Mutations in a nanobody designed against a Bacillus polyketide cyclase

The target was a polyketide cyclase from Bacillus, or possibly one domain of it. The site was a face of β-strands and adjoining loops, mixing hydrophobic and charged side chains.

Target sequence: MWKYEYTAISDAAPEEIWKYYQHPESWKQWDAGITSASLKGPFQNETEGALLLRGNTVPFWLEHVEKHQSFSVISHLPNTNVKMEFYHVLQKRQEGLNITHGVVLEGAEAKKWGEKIGQELSKDIPESVNCLVRLCKGMLK

Starting nanobody: QVQLQESGGGLVQPGGSLRLSCAASGTISSRSSMGWYRQAPGKERELVASIYHFGKITYAESVEGRFTISRDNVKNTLYLQMNSLKPEDTAMYYCRDYRSDSWGQGTQVTVSS

Modelled complex:
Amino acid sequence: MWKYEYTAISDAAPEEIWKYYQHPESWKQWDAGITSASLKGPFQNETEGALLLRGNTVPFWLEHVEKHQSFSVISHLPNTNVKMEFYHVLQKRQEGLNITHGVVLEGAEAKKWGEKIGQELSKDIPESVNCLVRLCKGMLK
Amino acid sequence: QVQLQESGGGLVQPGGSLRLSCAASGTISSRSSMGWYRQAPGKERELVASIYHFGKITYAESVEGRFTISRDNVKNTLYLQMNSLKPEDTAMYYCRDYRSDSWGQGTQVTVSS
Repeated sequence: MWKYEYTAISDAAPEEIWKYYQHPESWKQWDAGITSASLKGPFQNETEGALLLRGNTVPFWLEHVEKHQSFSVISHLPNTNVKMEFYHVLQKRQEGLNITHGVVLEGAEAKKWGEKIGQELSKDIPESVNCLVRLCKGMLK
Repeated sequence: QVQLQESGGGLVQPGGSLRLSCAASGTISSRSSMGWYRQAPGKERELVASIYHFGKITYAESVEGRFTISRDNVKNTLYLQMNSLKPEDTAMYYCRDYRSDSWGQGTQVTVSS
């Protein structure tokens, strides 16, 4: 297993962040690794879609879709048995809304591939969170 | 596929504690994410807590700091430790296995005021 995540705190309501999550055509606005994304159905568990990620078309499906709380994009690293999960979690805390984005690689070769390409997979994660914080800035504290 | 059986519900006074168990059987995978949900009469089912297959844990705001989700992969059992129970926690509690999208039949928790 190889894993990376980043968390920032926002004064936004979960609903405001969720508007960006539930519209895959808008993911490129806050995730610089994504050129385009589309779904073949509603934003819910098991719905399939496709990403254009770093020049590659990557099929995916959704898991852990819980309205205003979480969703995950599940795919496979091409030409490997490595499963990729990009998770997104919103957690209300006393100090504000925690926004966490992360990536996990799993499979027999996950550690090897994590060492090889993990930094490239994860390099845009901190800015993806910070971008959402800025996009929703100005909500009541 | 996966069969889930909840236990440990009951009647408890406000401020009390309960520990729910969810035993998984059938075609079992220790790599599945799992969660606890609850449904009060006349309300929609809501997520209470979840545990991802890679160990990340999330809680609904209403239970944060009072409830603890955990799992025993050897026994294939999911737990929910519920402390500082309130009348608002009264509901049928369900265990879910995300990979198979399986649900248990539920265990009733009643917090009498």

Numbering ran sequentially along each chain, without an antibody numbering scheme. All structures were modelled, and each effect came from comparing predicted interfaces rather than from measurement. Each mutant was compared with its parent, the best design up to that point.

1. With phenylalanine in place of Ser33 (CDR1) and serine in place of Phe54 (CDR2), the mutant was expected to bind much more weakly. Ser33 had hydrogen-bonded to target His64, and Phe54 had lain against target Met1, Tyr87 and Val104. The mutant could not be placed reliably, and neither mutation could be singled out.

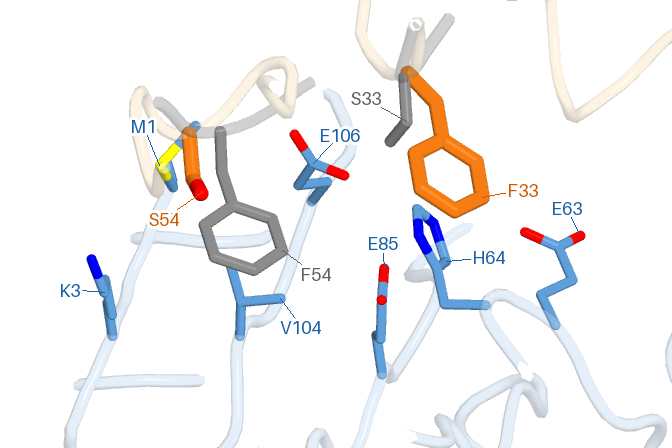
Ser33 to Phe and Phe54 to Ser, laid onto the parent's pose near target Met1, His64 and Val104, with old side chains gray, new ones orange and target residues blue. The close-ups each come from a single predicted structure, whose polar contacts are dashed; the discussion ignores those that don't recur across predictions.

2. The binder with leucine in place of Arg96 and phenylalanine in place of Tyr98, both in CDR3, was predicted to bind less avidly. Leucine could not keep the salt bridge to target Glu66. The pose shifted, residue 98 moved from target His64 to Glu66, and the binder's Phe54 left target Met1 and Val104. New salt bridges from the binder's Arg31 evidently did not compensate.

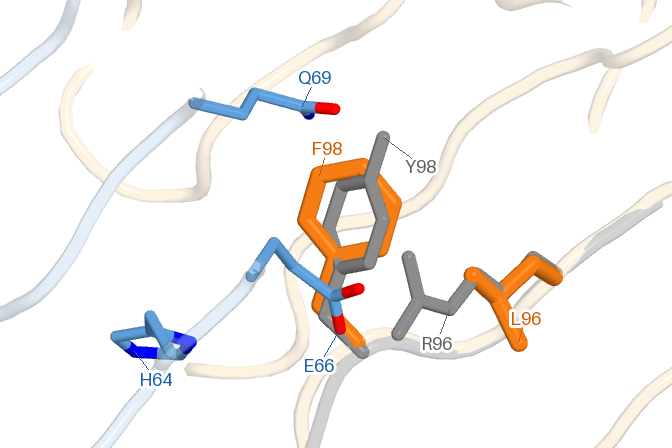
Arg96 to Leu and Tyr98 to Phe near target His64 and Glu66, with the parent laid onto the new pose.

3. After tyrosine was put in place of Lys56 (CDR2) and histidine in place of Arg96, predicted binding was far looser. The old residues had formed salt bridges with target Glu5 and Glu66, respectively. Neither replacement carried a dependable positive charge, and no trustworthy pose emerged.

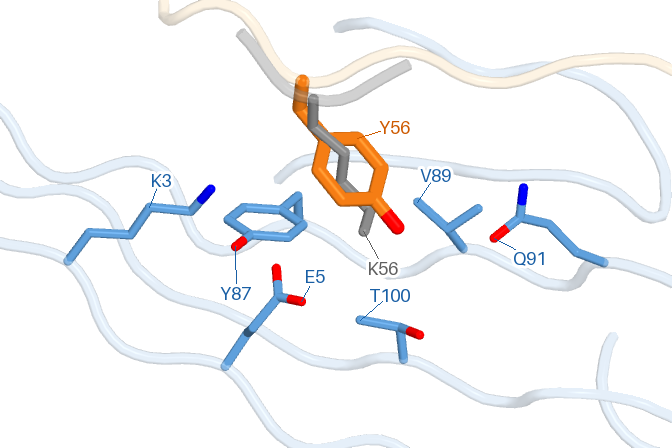
Lys56 to Tyr beside target Glu5, Tyr87 and Val89.

4. The mutant with tyrosine in place of His53 (CDR2) and asparagine in place of Arg96 showed much poorer modelled binding. The parent had used these positions for a hydrogen bond to target Glu106 and the bridge to Glu66. The mutant's contacts were too uncertain to read.

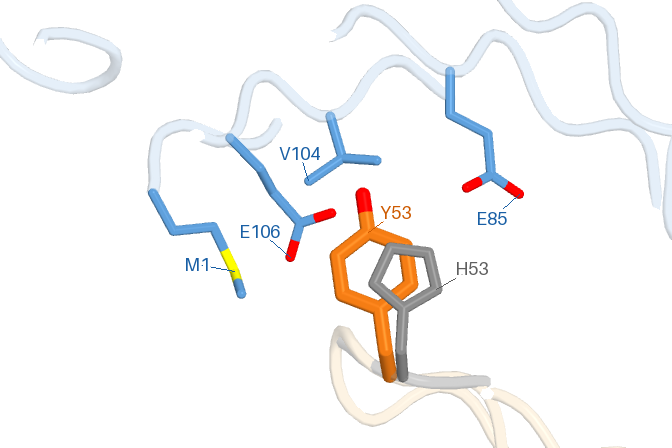
His53 to Tyr, laid onto the parent's pose near target Glu85 and Glu106.

5. With aspartate in place of Thr58 (CDR2) and serine in place of Tyr98, one would have expected far weaker binding. Thr58 had only grazed target Val89 and Gln91, while Tyr98 had rested on target His64. A charge near valine or the loss of bulk at 98 might have been responsible, but there was no reliable pose to check.

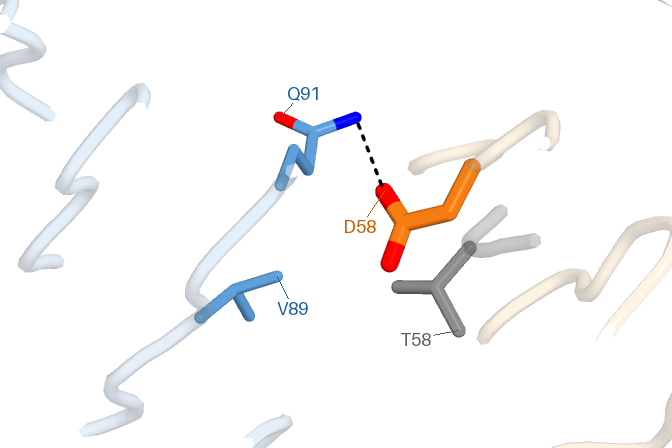
Thr58 to Asp beside target Val89 and Gln91.

6. A binder with histidine in place of Tyr52 (CDR2) and leucine in place of Arg96 was predicted to bind much less avidly. Tyr52 had packed against target His64. Shrinking that ring while removing the charge opposite target Glu66 left the binder's position unresolved.

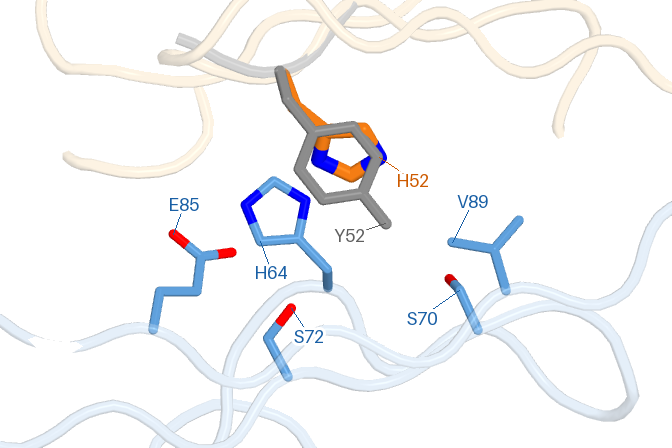
Tyr52 to His, laid onto the parent's pose near target His64 and Ser70.

7. With serine in place of His53 and lysine in place of Arg99 (CDR3), the binder was modelled as binding about as before. Serine preserved the hydrogen bond to target Glu106, suggesting that a small polar group sufficed. Neither residue at 99 made a steady contact. The parent was retained.

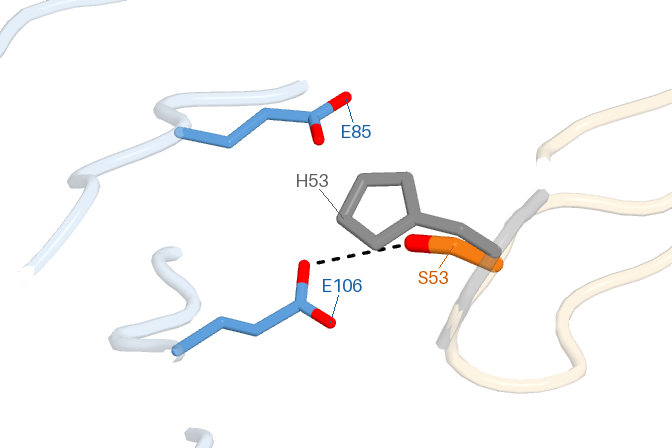
His53 to Ser beside target Glu85 and Glu106.

8. The mutant with glycine in place of Asp101 (CDR3) showed essentially unchanged predicted binding. Neither residue engaged the target consistently, and the mutation was not kept.

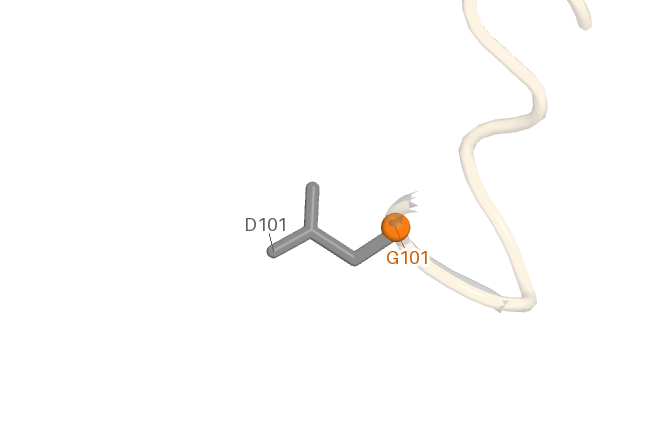
Asp101 to Gly, with the parent laid onto the new pose and no target residue close enough to draw.

9. Glutamine in place of Phe54 and valine in place of Ile57 (CDR2) were expected to weaken binding greatly, and gave no dependable pose. Ile57 had merely brushed target Gln91. Suspicion therefore fell on the polar amide replacing a ring on the target's hydrophobic patch, although the pair was not separated.

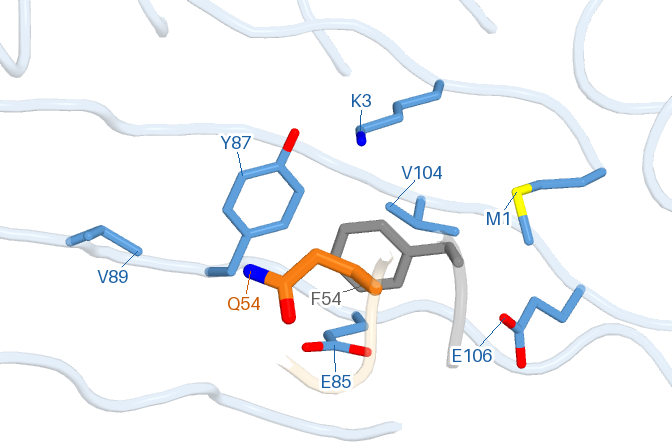
Phe54 to Gln among target Met1, Tyr87 and Val104.

10. The binder with asparagine in place of Tyr52 and leucine in place of Phe54 was predicted to bind far less avidly. The rings that had met target His64 and the patch around Tyr87 were both gone, and the pose became uncertain. Keeping position 54 hydrophobic was not enough in this combination.

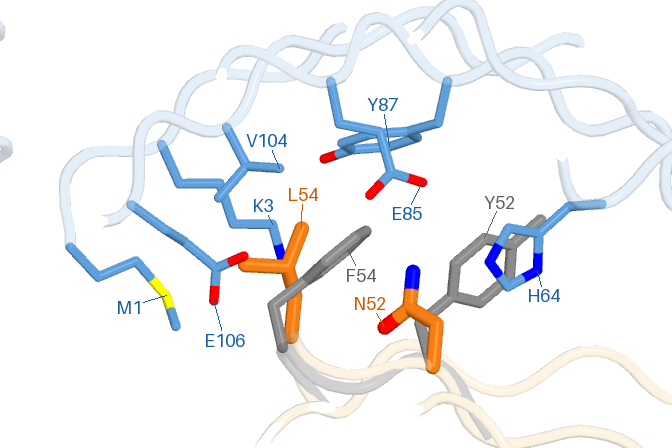
Tyr52 to Asn and Phe54 to Leu, laid onto the parent's pose near target His64, Tyr87 and Val104.

11. After asparagine alone was put in place of Arg96, computed binding was much looser, with no convincing pose. Short and neutral, asparagine could not form a salt bridge with target Glu66. This implied that the bridge was an anchor, consistent with the predicted losses in every mutant lacking Arg96.

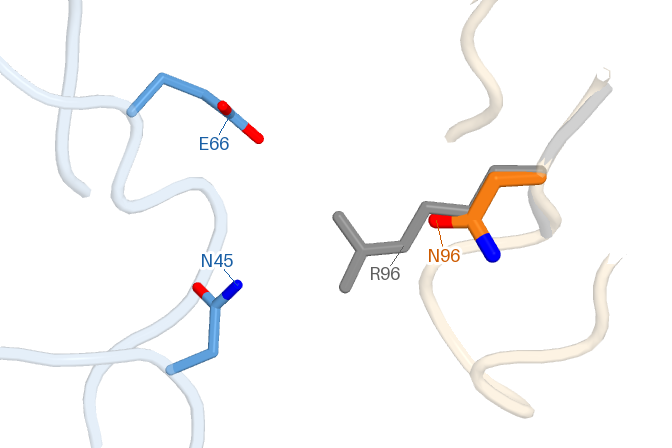
Arg96 to Asn, laid onto the parent's pose near target Asn45 and Glu66.

12. The mutant with histidine in place of Phe54 showed poorer predicted binding and could not be positioned with confidence. A smaller, more polar ring apparently did not substitute for phenylalanine against target Met1, Tyr87 and Val104.

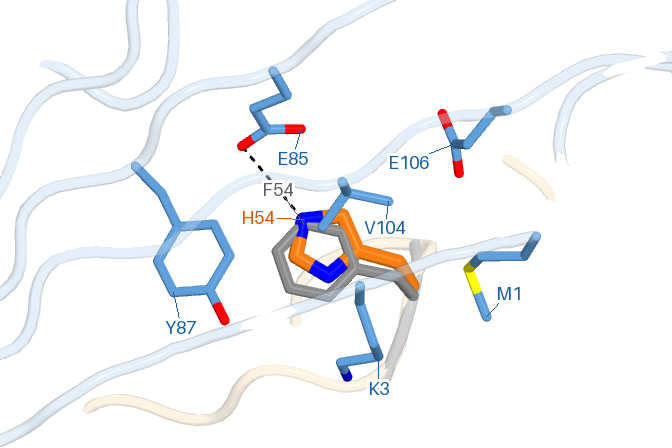
Phe54 to His among target Met1, Tyr87 and Val104.

13. With leucine in place of both Lys56 and Tyr98, the mutant was expected to bind much more tightly, and it became the parent. Residue 56 gave up the bridge to target Glu5 and its contact with Tyr87, packing instead on Val89 and Thr100, whose methyl groups plausibly suited leucine. Residue 98 moved from target His64 to Glu66. As the pose shifted, the binder's Arg31 formed salt bridges with target Glu63 and Glu85, despite nearing the like charge of Lys83. Neither leucine could be credited alone.

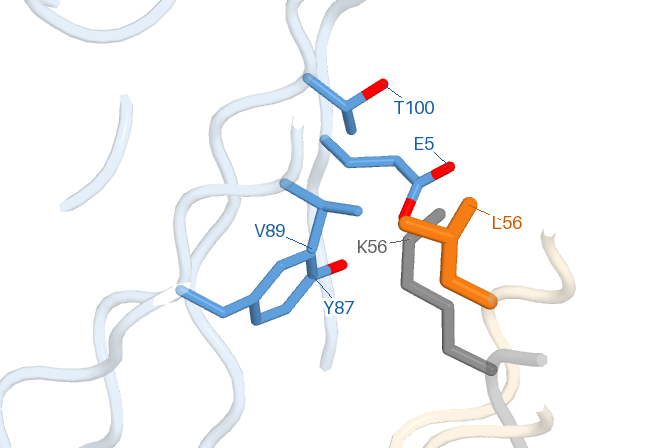
Lys56 to Leu among target Glu5, Tyr87, Val89 and Thr100.

14. On this parent, the binder with histidine in place of Phe54 was predicted to bind much less avidly. Histidine kept a backbone hydrogen bond to target Lys3 and the packing on Tyr87, but lost contact with Glu85 and Val89. Both poses thus appeared to need the broader, nonpolar ring.

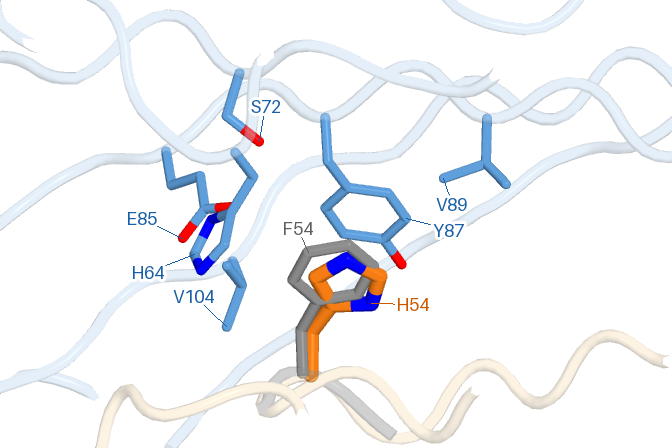
Phe54 to His among target Glu85, Tyr87 and Val89.

15. With tyrosine in place of Ile57 and phenylalanine in place of Tyr59 (CDR2), modelled binding was looser. Residue 57 still scarcely reached target Gln91, and residue 59 lost its backbone hydrogen bond to it. The binder's framework Glu61 also left target Arg93 and Gln94, suggesting that this edge had loosened.

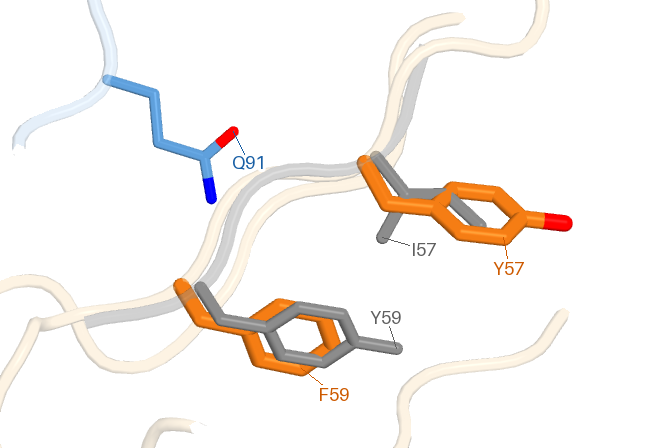
Ile57 to Tyr and Tyr59 to Phe beside target Gln91.

16. The mutant with arginine in place of Tyr52 and tryptophan in place of Tyr59 showed far poorer predicted binding. Tyr52 had hydrogen-bonded to target Ser70 and packed on Ser70 and Val89, whereas arginine met His64 and formed a salt bridge with Glu85. Tryptophan lost the backbone bond to target Gln91, and the binder's His53 and Phe54 both lost target Glu85. The new bridge apparently did not repay these losses.

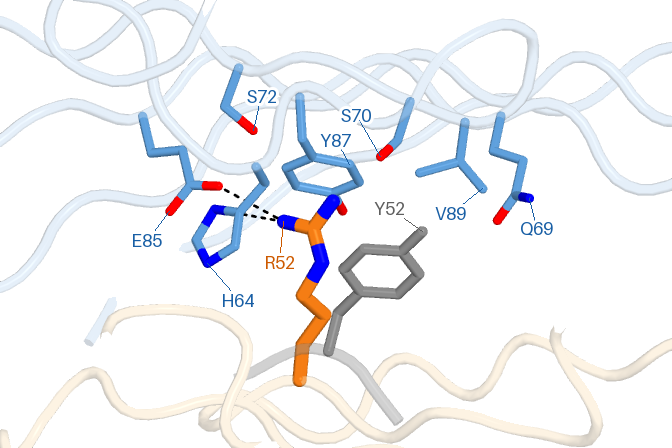
Tyr52 to Arg among target His64, Ser70, Glu85 and Val89.

17. With glycine in place of Asp101, now on the double-leucine parent, tighter binding was expected, and the mutation was kept. Glycine only skimmed target Asn45, so its own contacts did not explain the result. Elsewhere, the binder's Ser33 packed on target His64 and its framework Tyr37 hydrogen-bonded to target Glu66 and Gln69, although its Tyr59 lost the bond to Gln91. Added flexibility or the removed charge may have helped only in the shifted pose.

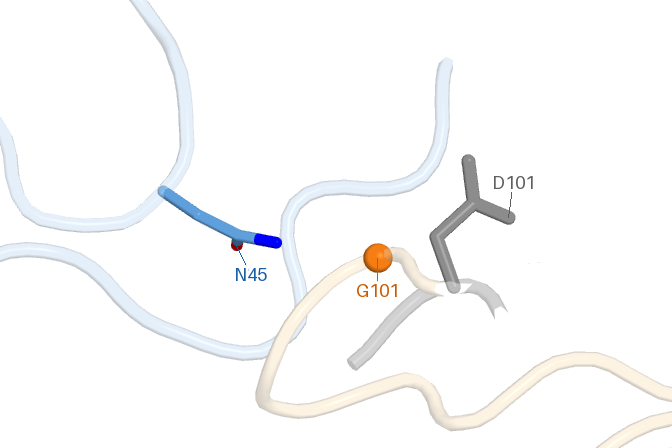
Asp101 to Gly beside target Asn45.

18. The binder with isoleucine in place of Thr58 and serine in place of Tyr59 was predicted to bind more avidly, and both mutations were kept. Threonine had packed only on target Gln91, while the larger, nonpolar isoleucine also reached Gln69 and Val89. Residue 59 regained its backbone bond to Gln91. The binder's Ser50 gained a hydrogen bond to target Gln69, while its Tyr37 lost the one to Glu66. The two mutations were not tested separately.

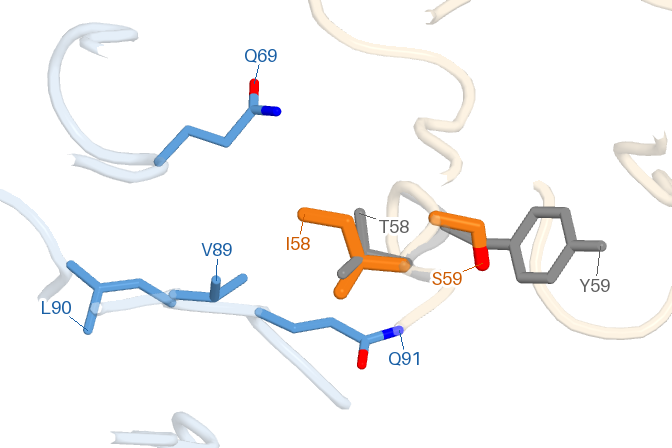
Thr58 to Ile and Tyr59 to Ser beside target Gln69, Val89 and Gln91.

This last mutant was the best overall, carrying Leu56, Ile58, Ser59, Leu98 and Gly101. Its interface was modelled with confidence, and its predicted binding was far stronger than that of the starting design.

Final nanobody: QVQLQESGGGLVQPGGSLRLSCAASGTISSRSSMGWYRQAPGKERELVASIYHFGLIISAESVEGRFTISRDNVKNTLYLQMNSLKPEDTAMYYCRDLRSGSWGQGTQVTVSS

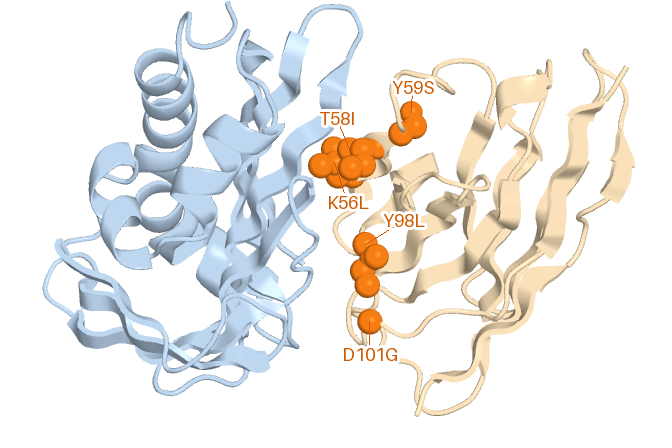
The final complex, with the target pale blue, the binder pale orange and side chains that differ from the start as orange spheres.

The predictions favored a hydrophobic CDR2 surface flanked by salt bridges. The clearest requirements were phenylalanine at binder position 54, covering target Tyr87, Val89 and Val104, and arginine at 96, opposite target Glu66. Binder Tyr52 offered both packing and hydrogen bonds around target His64, Gln69 and Ser70, while binder Arg31 paired with target Glu63, Glu85 and Glu106.

With support only from paired mutations, the predictions also favored aliphatic residues at binder positions 56 and 58 around target Val89, leucine at 98 against target Glu66, and serine at 59 beside target Gln91. Glycine at binder position 101 was favored only after the pose had shifted. The changes to avoid were smaller or polar residues at 54, loss of the charge at 96 and, less certainly, replacement of Tyr52.